# Minibinder substitutions against a class I SAM-dependent methyltransferase

Target, a class I SAM-dependent methyltransferase: MGKRSSFERVERDYYPTPPEAVVPLLPHLAHGTMFAEPCAGDGALVRHLEAAGMSCLWASDIAPQAPDIAARDAYDGLHSAADSADFIITNPPWDRATLHRMIVTFSDERPTWLLFDADWIHTRQAAPYLPRLRKVVSVGRVKWIWGSPFTGKDNCAWHLFDKPDEAAVAVLVGRAA

Starting minibinder: SEEDERMLKDFLVQMSITIRILRRLLELLEKGEVDSEHVKRLFKVFEKFLEEFKEFLIERLKKKRKKKKK

Predicted structure:
């Protein structure tokens, strides 16, 4: 395990999602898509998605960094406000144990878009979760921190998960330019 | 109580969200860009929120009337 993986896990938990990370997702969402954001931090991803025409029905985080974001452990389930959401959309912690638990917890409730490193699907640890995977949309390398030397090292992707289906075939969408 | 306070904080978050969505719908209406199916979906979401908030407030008023028993 390299420094990059450990650094990114800790640092990303405190850093807002930059707008360039959201752009590749937008063509895959219908106008007016309703979503819930259970790892919202300071709400950056919510703001970017709302600016693009989506509607956030619920935003929470275990350690919220803004007053409009509810304090809630994602594992306690989402608030009933999220019941009408088309998707959960979030930039979760990338720690494998936390990530895997969130994949299951969220996609058991509704289709879930998660932003994290693109290498995950190639690991042995990902194999049990691949029946849930429906789409991977490439984002590329993203600068997470202004001035940080540890930015732009990981390729990121949006991953769409749903309930397990052994017959499903996931679609990979590369970078658009 | 702590649970009541948490529920109230959650309703305040939902209220902030509702206000943001209503402002956007007003902007779209002024541009003539309102999608009636989208509005119908959002109306159902707002109605559910308002019903839940109303029930919460009614229950709190009942607790205030029973305050002397405790």
């Amino acid at each position: 395990m390299g420094k990059r993986s450990s650094f990114e896990r800790v640092e990303r938990d405190y850093y807002p999602t930059p707008p360039e990370a959201v752009v590749p997702l937008l063509p895959h969402l219908a106008h007016g898509t309703m979503f819930a954001e259970p790892c919202a931090g300071d709400g950056a991803l919510v703001r970017h998605l709302e600016a693009a025409g989506m509607s956030c029905l619920w935003a929470s985080d275990i350690a919220p960094q803004a007053p409009d974001i509810a304090a809630r452990d994602a594992y306690d389930g989402l608030h009933s406000a999220a019941d009408s959401a088309d998707f959960i959309i979030t930039n979760p912690p990338w720690d494998r144990a936390t990530l895997h638990r969130m994949i299951v917890t969220f996609s058991d409730e509704r289709p879930t878009w998660l932003l994290f490193d693109a290498d995950w699907i190639h690991t042995r640890q990902a194999a049990p979760y691949l029946p849930r995977l429906r789409k991977v949309v490439s984002v590329g390398r993203v600068k997470w921190i202004w001035g940080s030397p540890f930015t732009g090292k990981d390729n990121c992707a949006w991953h769409l998960f749903d309930k397990p289906d052994e017959a499903a075939v996931a679609v990979l969408v590369g970078r658009a330019a | 109580s702590e649970e009541d306070e948490r529920m109230l904080k959650d309703f305040l978050v939902q209220m902030s969200i509702t206000i943001r969505i209503l402002r956007r719908l007003l902007e779209l209406l002024e541009k003539g860009e309102v999608d009636s199916e989208h509005v119908k979906r959002l109306f159902k979401v707002f109605e559910k929120f308002l019903e839940e908030f109303k029930e919460f407030l009614i229950e709190r008023l009942k607790k205030k009337r029973k305050k002397k028993k405790k």

All structures and effects on binding described here are computed predictions, not measurements.

## The contacts around target M34 and W58

The first mutant is R41N/L42F. In the starting design, the initial parent sequence, both residues project from binder helix 2 onto target M34, and R41 forms a salt bridge with target D86. Toward the target, this mutant is predicted to be much the weaker binder. It has no reliably modelled placement, so its contacts cannot explain the result. Losing the charge and adding bulk are both plausible causes.

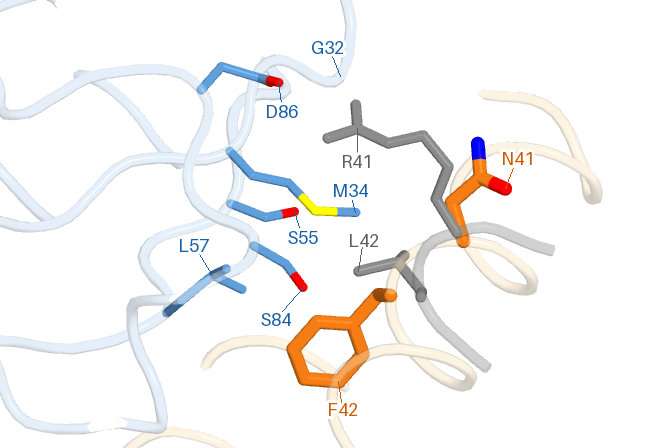
R41N/L42F near target M34, L57 and D86, with old side chains gray, new ones orange and target residues blue. The close-ups each come from a single predicted structure, whose polar contacts are dashed; the text follows the consensus of the predictions, so the two can differ.

V13Q replaces a helix 1 valine that rests against target W58, D68 and A70. It yields a looser predicted binder. The glutamine only grazes W58 and its surroundings, and binder D10 and Q14 also lose W58, although new hydrogen bonds appear elsewhere. A longer, polar side chain probably fits this aromatic surface less well than compact valine.

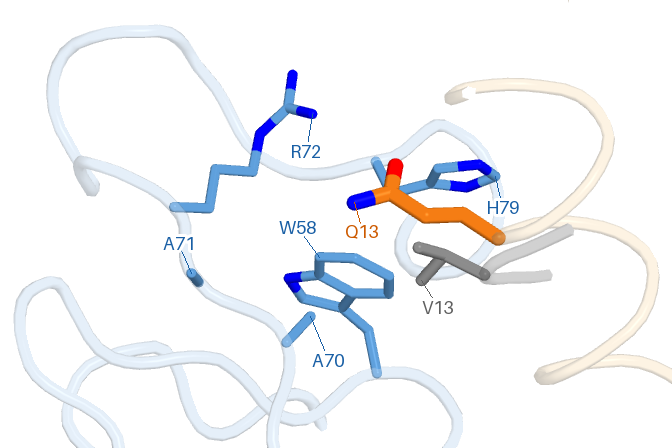
V13Q near target W58, A70 and H79, with the old binder laid onto the new pose.

D10I/K48H changes both helices. Binder D10 lies against target W58 and H79, while K48 bonds to the backbone of target S80 and pairs with target D83. The combination is predicted to be strongly detrimental to binding. Neither new residue keeps a consistent contact, and binder Q14 loses target W58 and A81. Either substitution could be responsible.

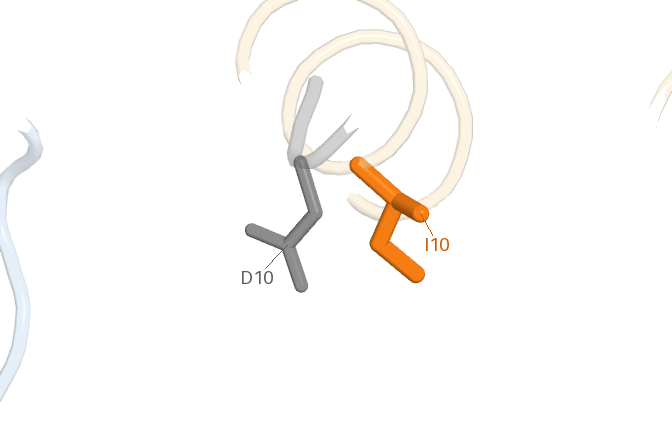
D10I, with the old binder laid onto the new pose and no target residue close enough to draw.

D10E/L42V lengthens the acid beside target W58 and H79 and shortens the residue covering target M34. The mutant is predicted to be neither stronger nor weaker than the parent sequence, which is retained. E10 keeps both contacts and reaches target R72 for a salt bridge, but V42 only brushes M34, and a few other contacts lapse. Gains and losses may cancel.

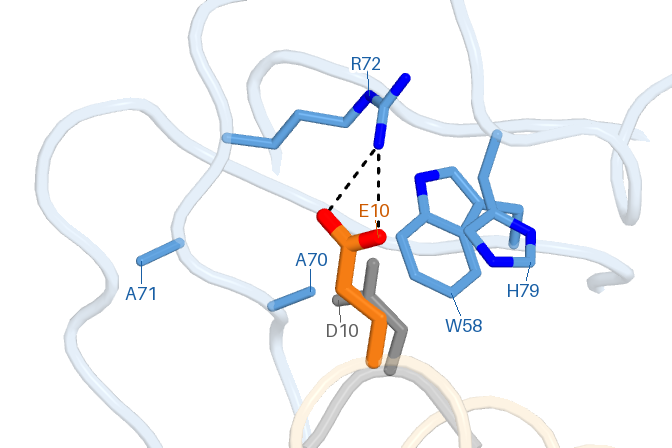
D10E near target W58, R72 and H79.

L42K/K48R alters the leucine on target M34 and the lysine serving target S80 and D83. It yields a far looser predicted binder, with no dependable docking arrangement. Arginine preserves the charge at 48, whereas lysine puts a charge against a nonpolar methionine. L42K is therefore the likelier cause, though it is not tested alone.

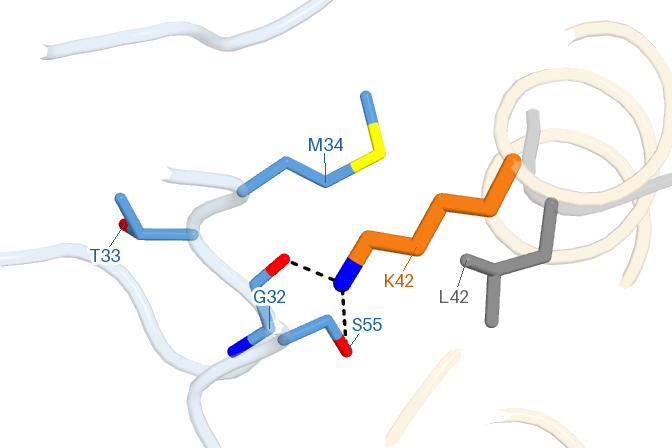
L42K near target G32, M34 and S55.

## The contacts around target D68, L57 and G53

S16A removes the hydroxyl from a helix 1 serine that just reaches target D68. It is predicted to be neutral for binding and is not kept. Alanine settles against D68, while binder K48 loses its hydrogen bond to target S80. The hydroxyl apparently contributes little.

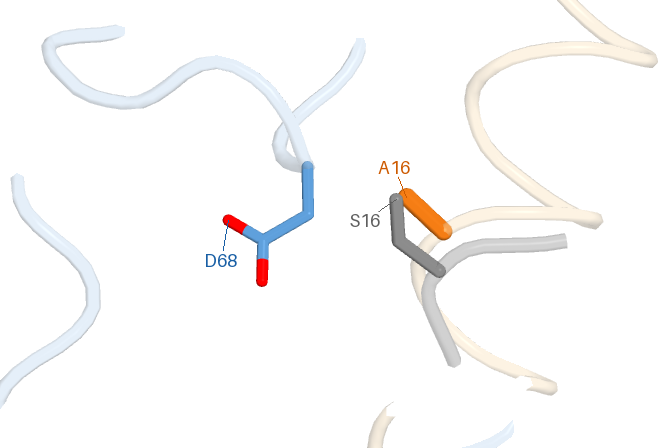
S16A beside target D68.

V45I adds a carbon to the helix 2 valine that meets target L57. The mutant is expected to bind about as well as the parent sequence, which stays. Isoleucine touches target M34 and S84 as well as L57, and the bond from binder K48 to target S80 again disappears. The site seems to have room for a larger aliphatic group without rewarding it.

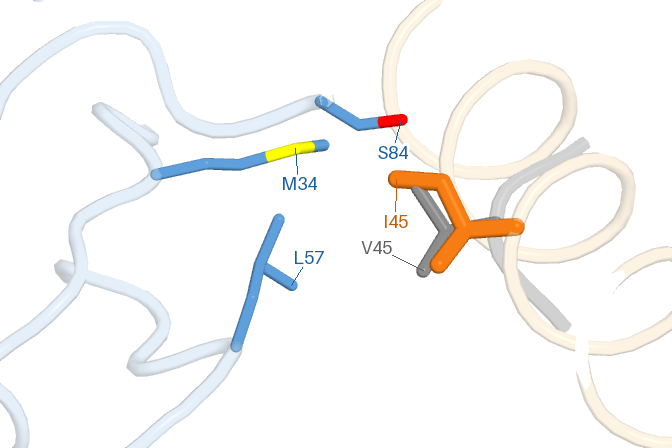
V45I among target M34, L57 and S84.

In R24K/H38R, the original arginine skims target E50 and G53, and the histidine sits against target G32. The pair yields a predicted binder equivalent to the parent sequence and is not adopted. K24 lightly contacts target G53 and S55, and R38 keeps G32. These positions probably lie at the rim, where flexible polar side chains are easily accommodated.

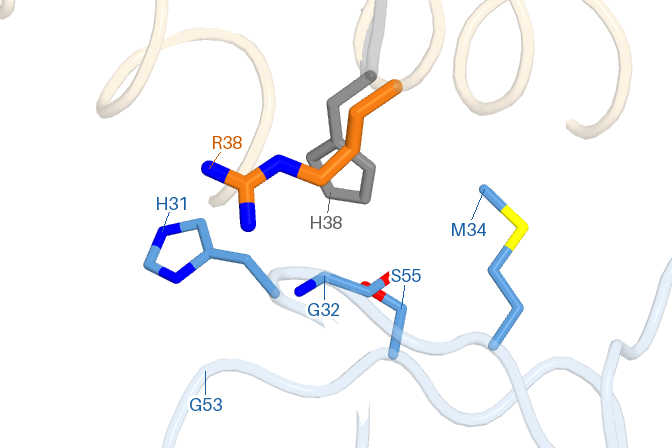
H38R near target H31, G32 and M34.

V13Q/S16I changes the valine on target W58, D68 and A70 together with the serine at the edge of D68. It is predicted to be detrimental to binding. The binder shifts, both new residues make only glancing contacts, and binder D10 leaves target W58 and H79. The resemblance to V13Q alone suggests that the glutamine is the problem and that I16 cannot compensate.

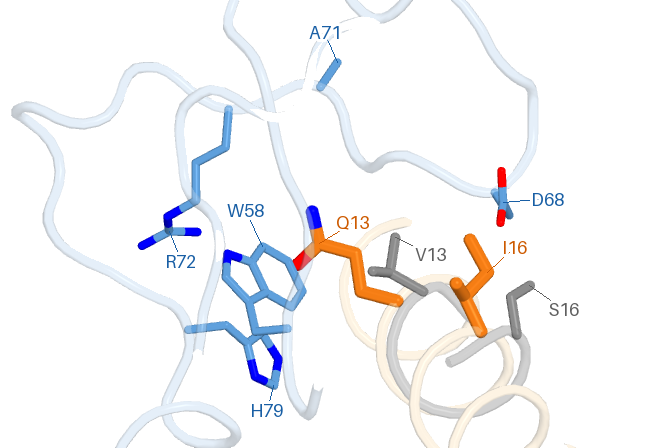
V13Q/S16I near target W58, D68 and H79, with the old binder laid onto the new pose.

R41L replaces the arginine that both covers target M34 and pairs with target D86. This mutant is modelled as a much weaker binder than the parent sequence. Leucine still contacts M34, but cannot form the salt bridge. Because this is a single substitution, it points to the charge pair as an anchor, whose loss could also account for R41N/L42F.

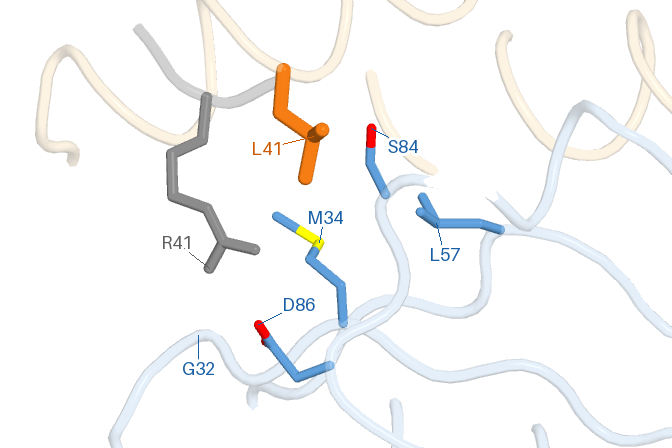
R41L near target M34, S84 and D86.

R24F/L42F puts aromatic rings in place of the arginine near target E50 and G53 and the leucine on target M34. It yields a much looser predicted binder. F24 lies against G53, while F42, despite its size, scarcely reaches M34. Both mutants containing L42F fare badly, so the ring may fit poorly there, but each carries a second substitution that could be to blame.

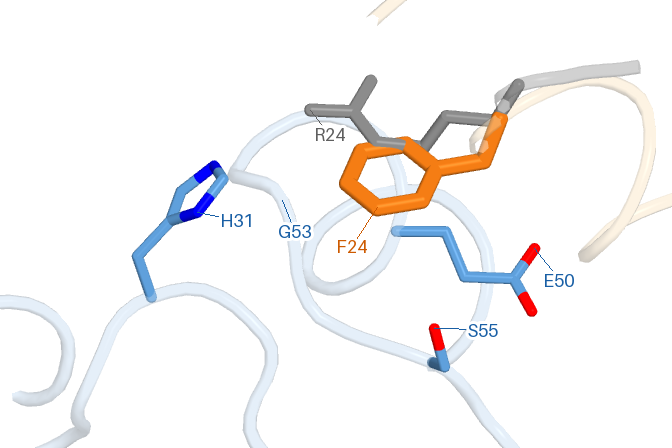
R24F near target H31, E50, G53 and S55.

## Helix 2 and the target loop around S80

E52R reverses the charge of a binder glutamate that makes marginal contact with target S80. It is predicted to be beneficial for binding, and this mutant becomes the parent sequence. R52 hydrogen-bonds to the S80 backbone and forms a salt bridge with target D83. It takes over both roles from binder K48, which now bonds to target S84. Exchanging an acid for a base near D83 probably turns repulsion into attraction and lets two side chains engage the loop.

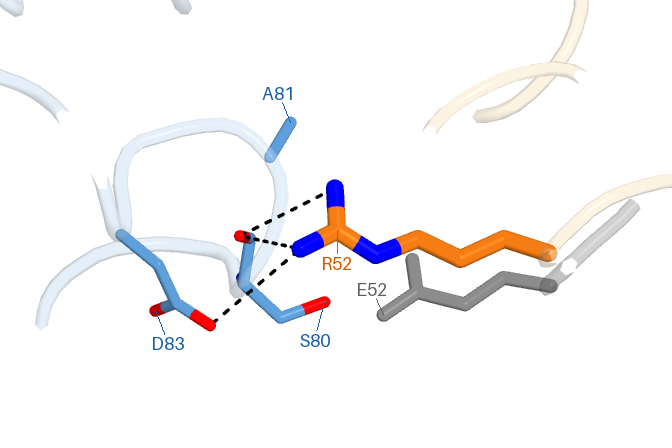
E52R beside target S80, A81 and D83.

F46Y/L61K, built on the E52R parent, changes two helix 2 residues that have no persistent contact with the target. The mutant is predicted to be the stronger binder and becomes the new parent sequence. Neither new residue engages the target either, but binder Q14 gains a hydrogen bond to target H79, and R52 lies against target A81. The effect may be indirect, through how the helices sit together. The contacts do not establish this, and neither substitution can take the credit alone.

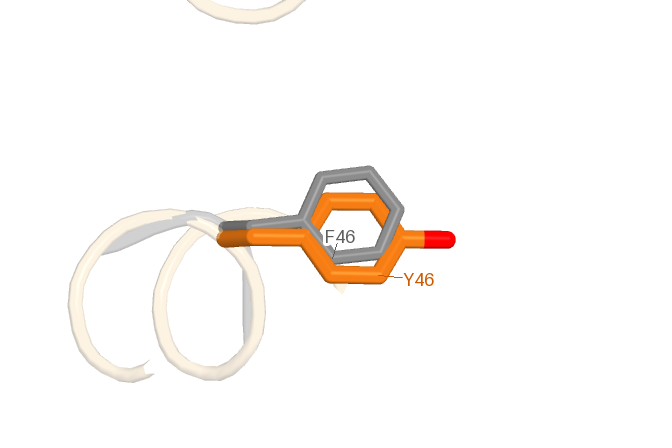
F46Y, with no target residue close enough to draw.

## Helix 1 at target W58 and H79

In the current parent sequence, binder V13 contacts target W58, D68, I69 and A70, while binder E55 has no regular partner on the target. V13Q/E55D yields a looser predicted binder. Q13 keeps most of the valine's contacts and bonds to the backbone of target P67, and D55 remains unengaged. Binder D10 loses W58 and gains a hydrogen bond to target H79, while Q14 loses its own. As before, glutamine seems to disturb the neighbouring fit around W58.

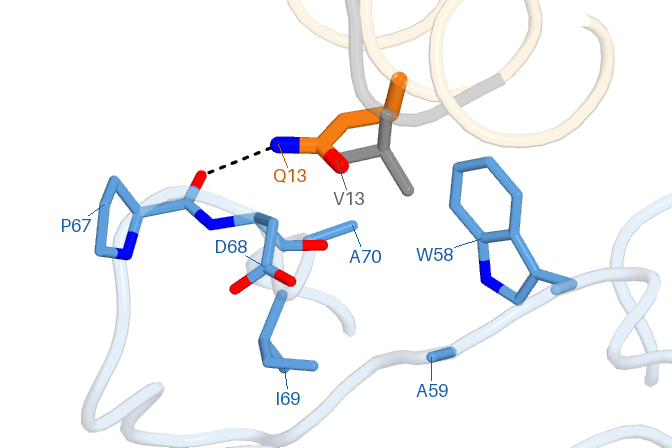
V13Q near target W58, P67, D68 and A70.

V13Q/Q14F replaces that valine along with the glutamine that contacts target W58, H79 and A81 and hydrogen-bonds to H79. It is predicted to be highly detrimental to binding. The binder moves, Q13 bonds to H79, and F14 finds no lasting contact. Binder D10 loses W58, and I17 loses target L57. The drop exceeds that of the other V13Q mutants, suggesting an added cost from removing Q14.

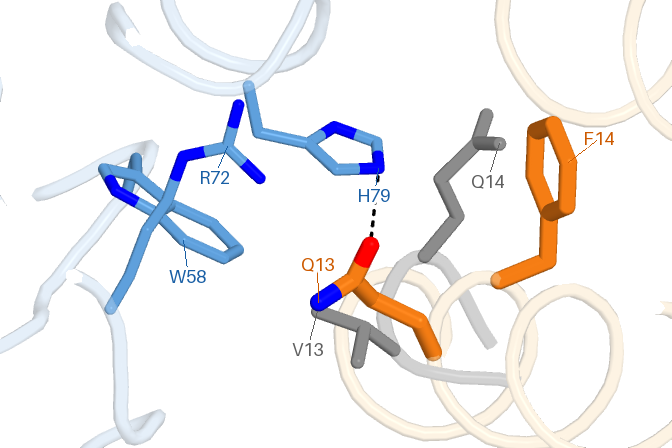
V13Q/Q14F near target W58, R72 and H79, with the old binder laid onto the new pose.

## What the target wants from a binder

The best design overall is F46Y/E52R/L61K, which has a confidently modelled interface and is predicted to bind better than the start: SEEDERMLKDFLVQMSITIRILRRLLELLEKGEVDSEHVKRLFKVYEKFLERFKEFLIERKKKKRKKKKK

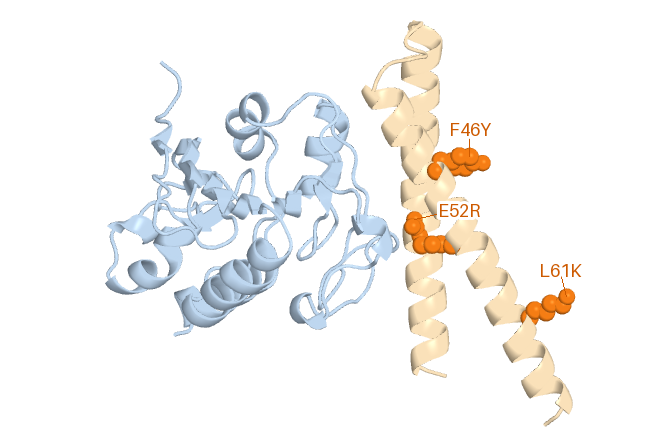
The final complex, with the target pale blue, the binder pale orange and side chains that differ from the start as orange spheres.

On binder helix 1, the predictions favor compact, nonpolar V13 against target W58, flanked by an acid at 10 and by Q14 reaching target H79. Binder I17 covers target L57 and W58, and R20 pairs with target E50 and D68, although neither is varied here.

On helix 2, they favor R41 opposite target D86, aliphatic residues at 42 and 45 over target M34 and L57, and basic residues at 48 and 52 along the target loop from S80 to S84. The charge at 52 may matter more than any one bond, since R52's only steady contact in the final model is target A81. Y46 and K61 are favored as a pair, while positions 16, 24 and 38 tolerate modest changes.

The predictions argue against glutamine at 13 and against removing the charge at 41. Less certainly, because these appear only in combinations, they disfavor phenylalanine at 14, 24 or 42, lysine at 42, and D10I with K48H.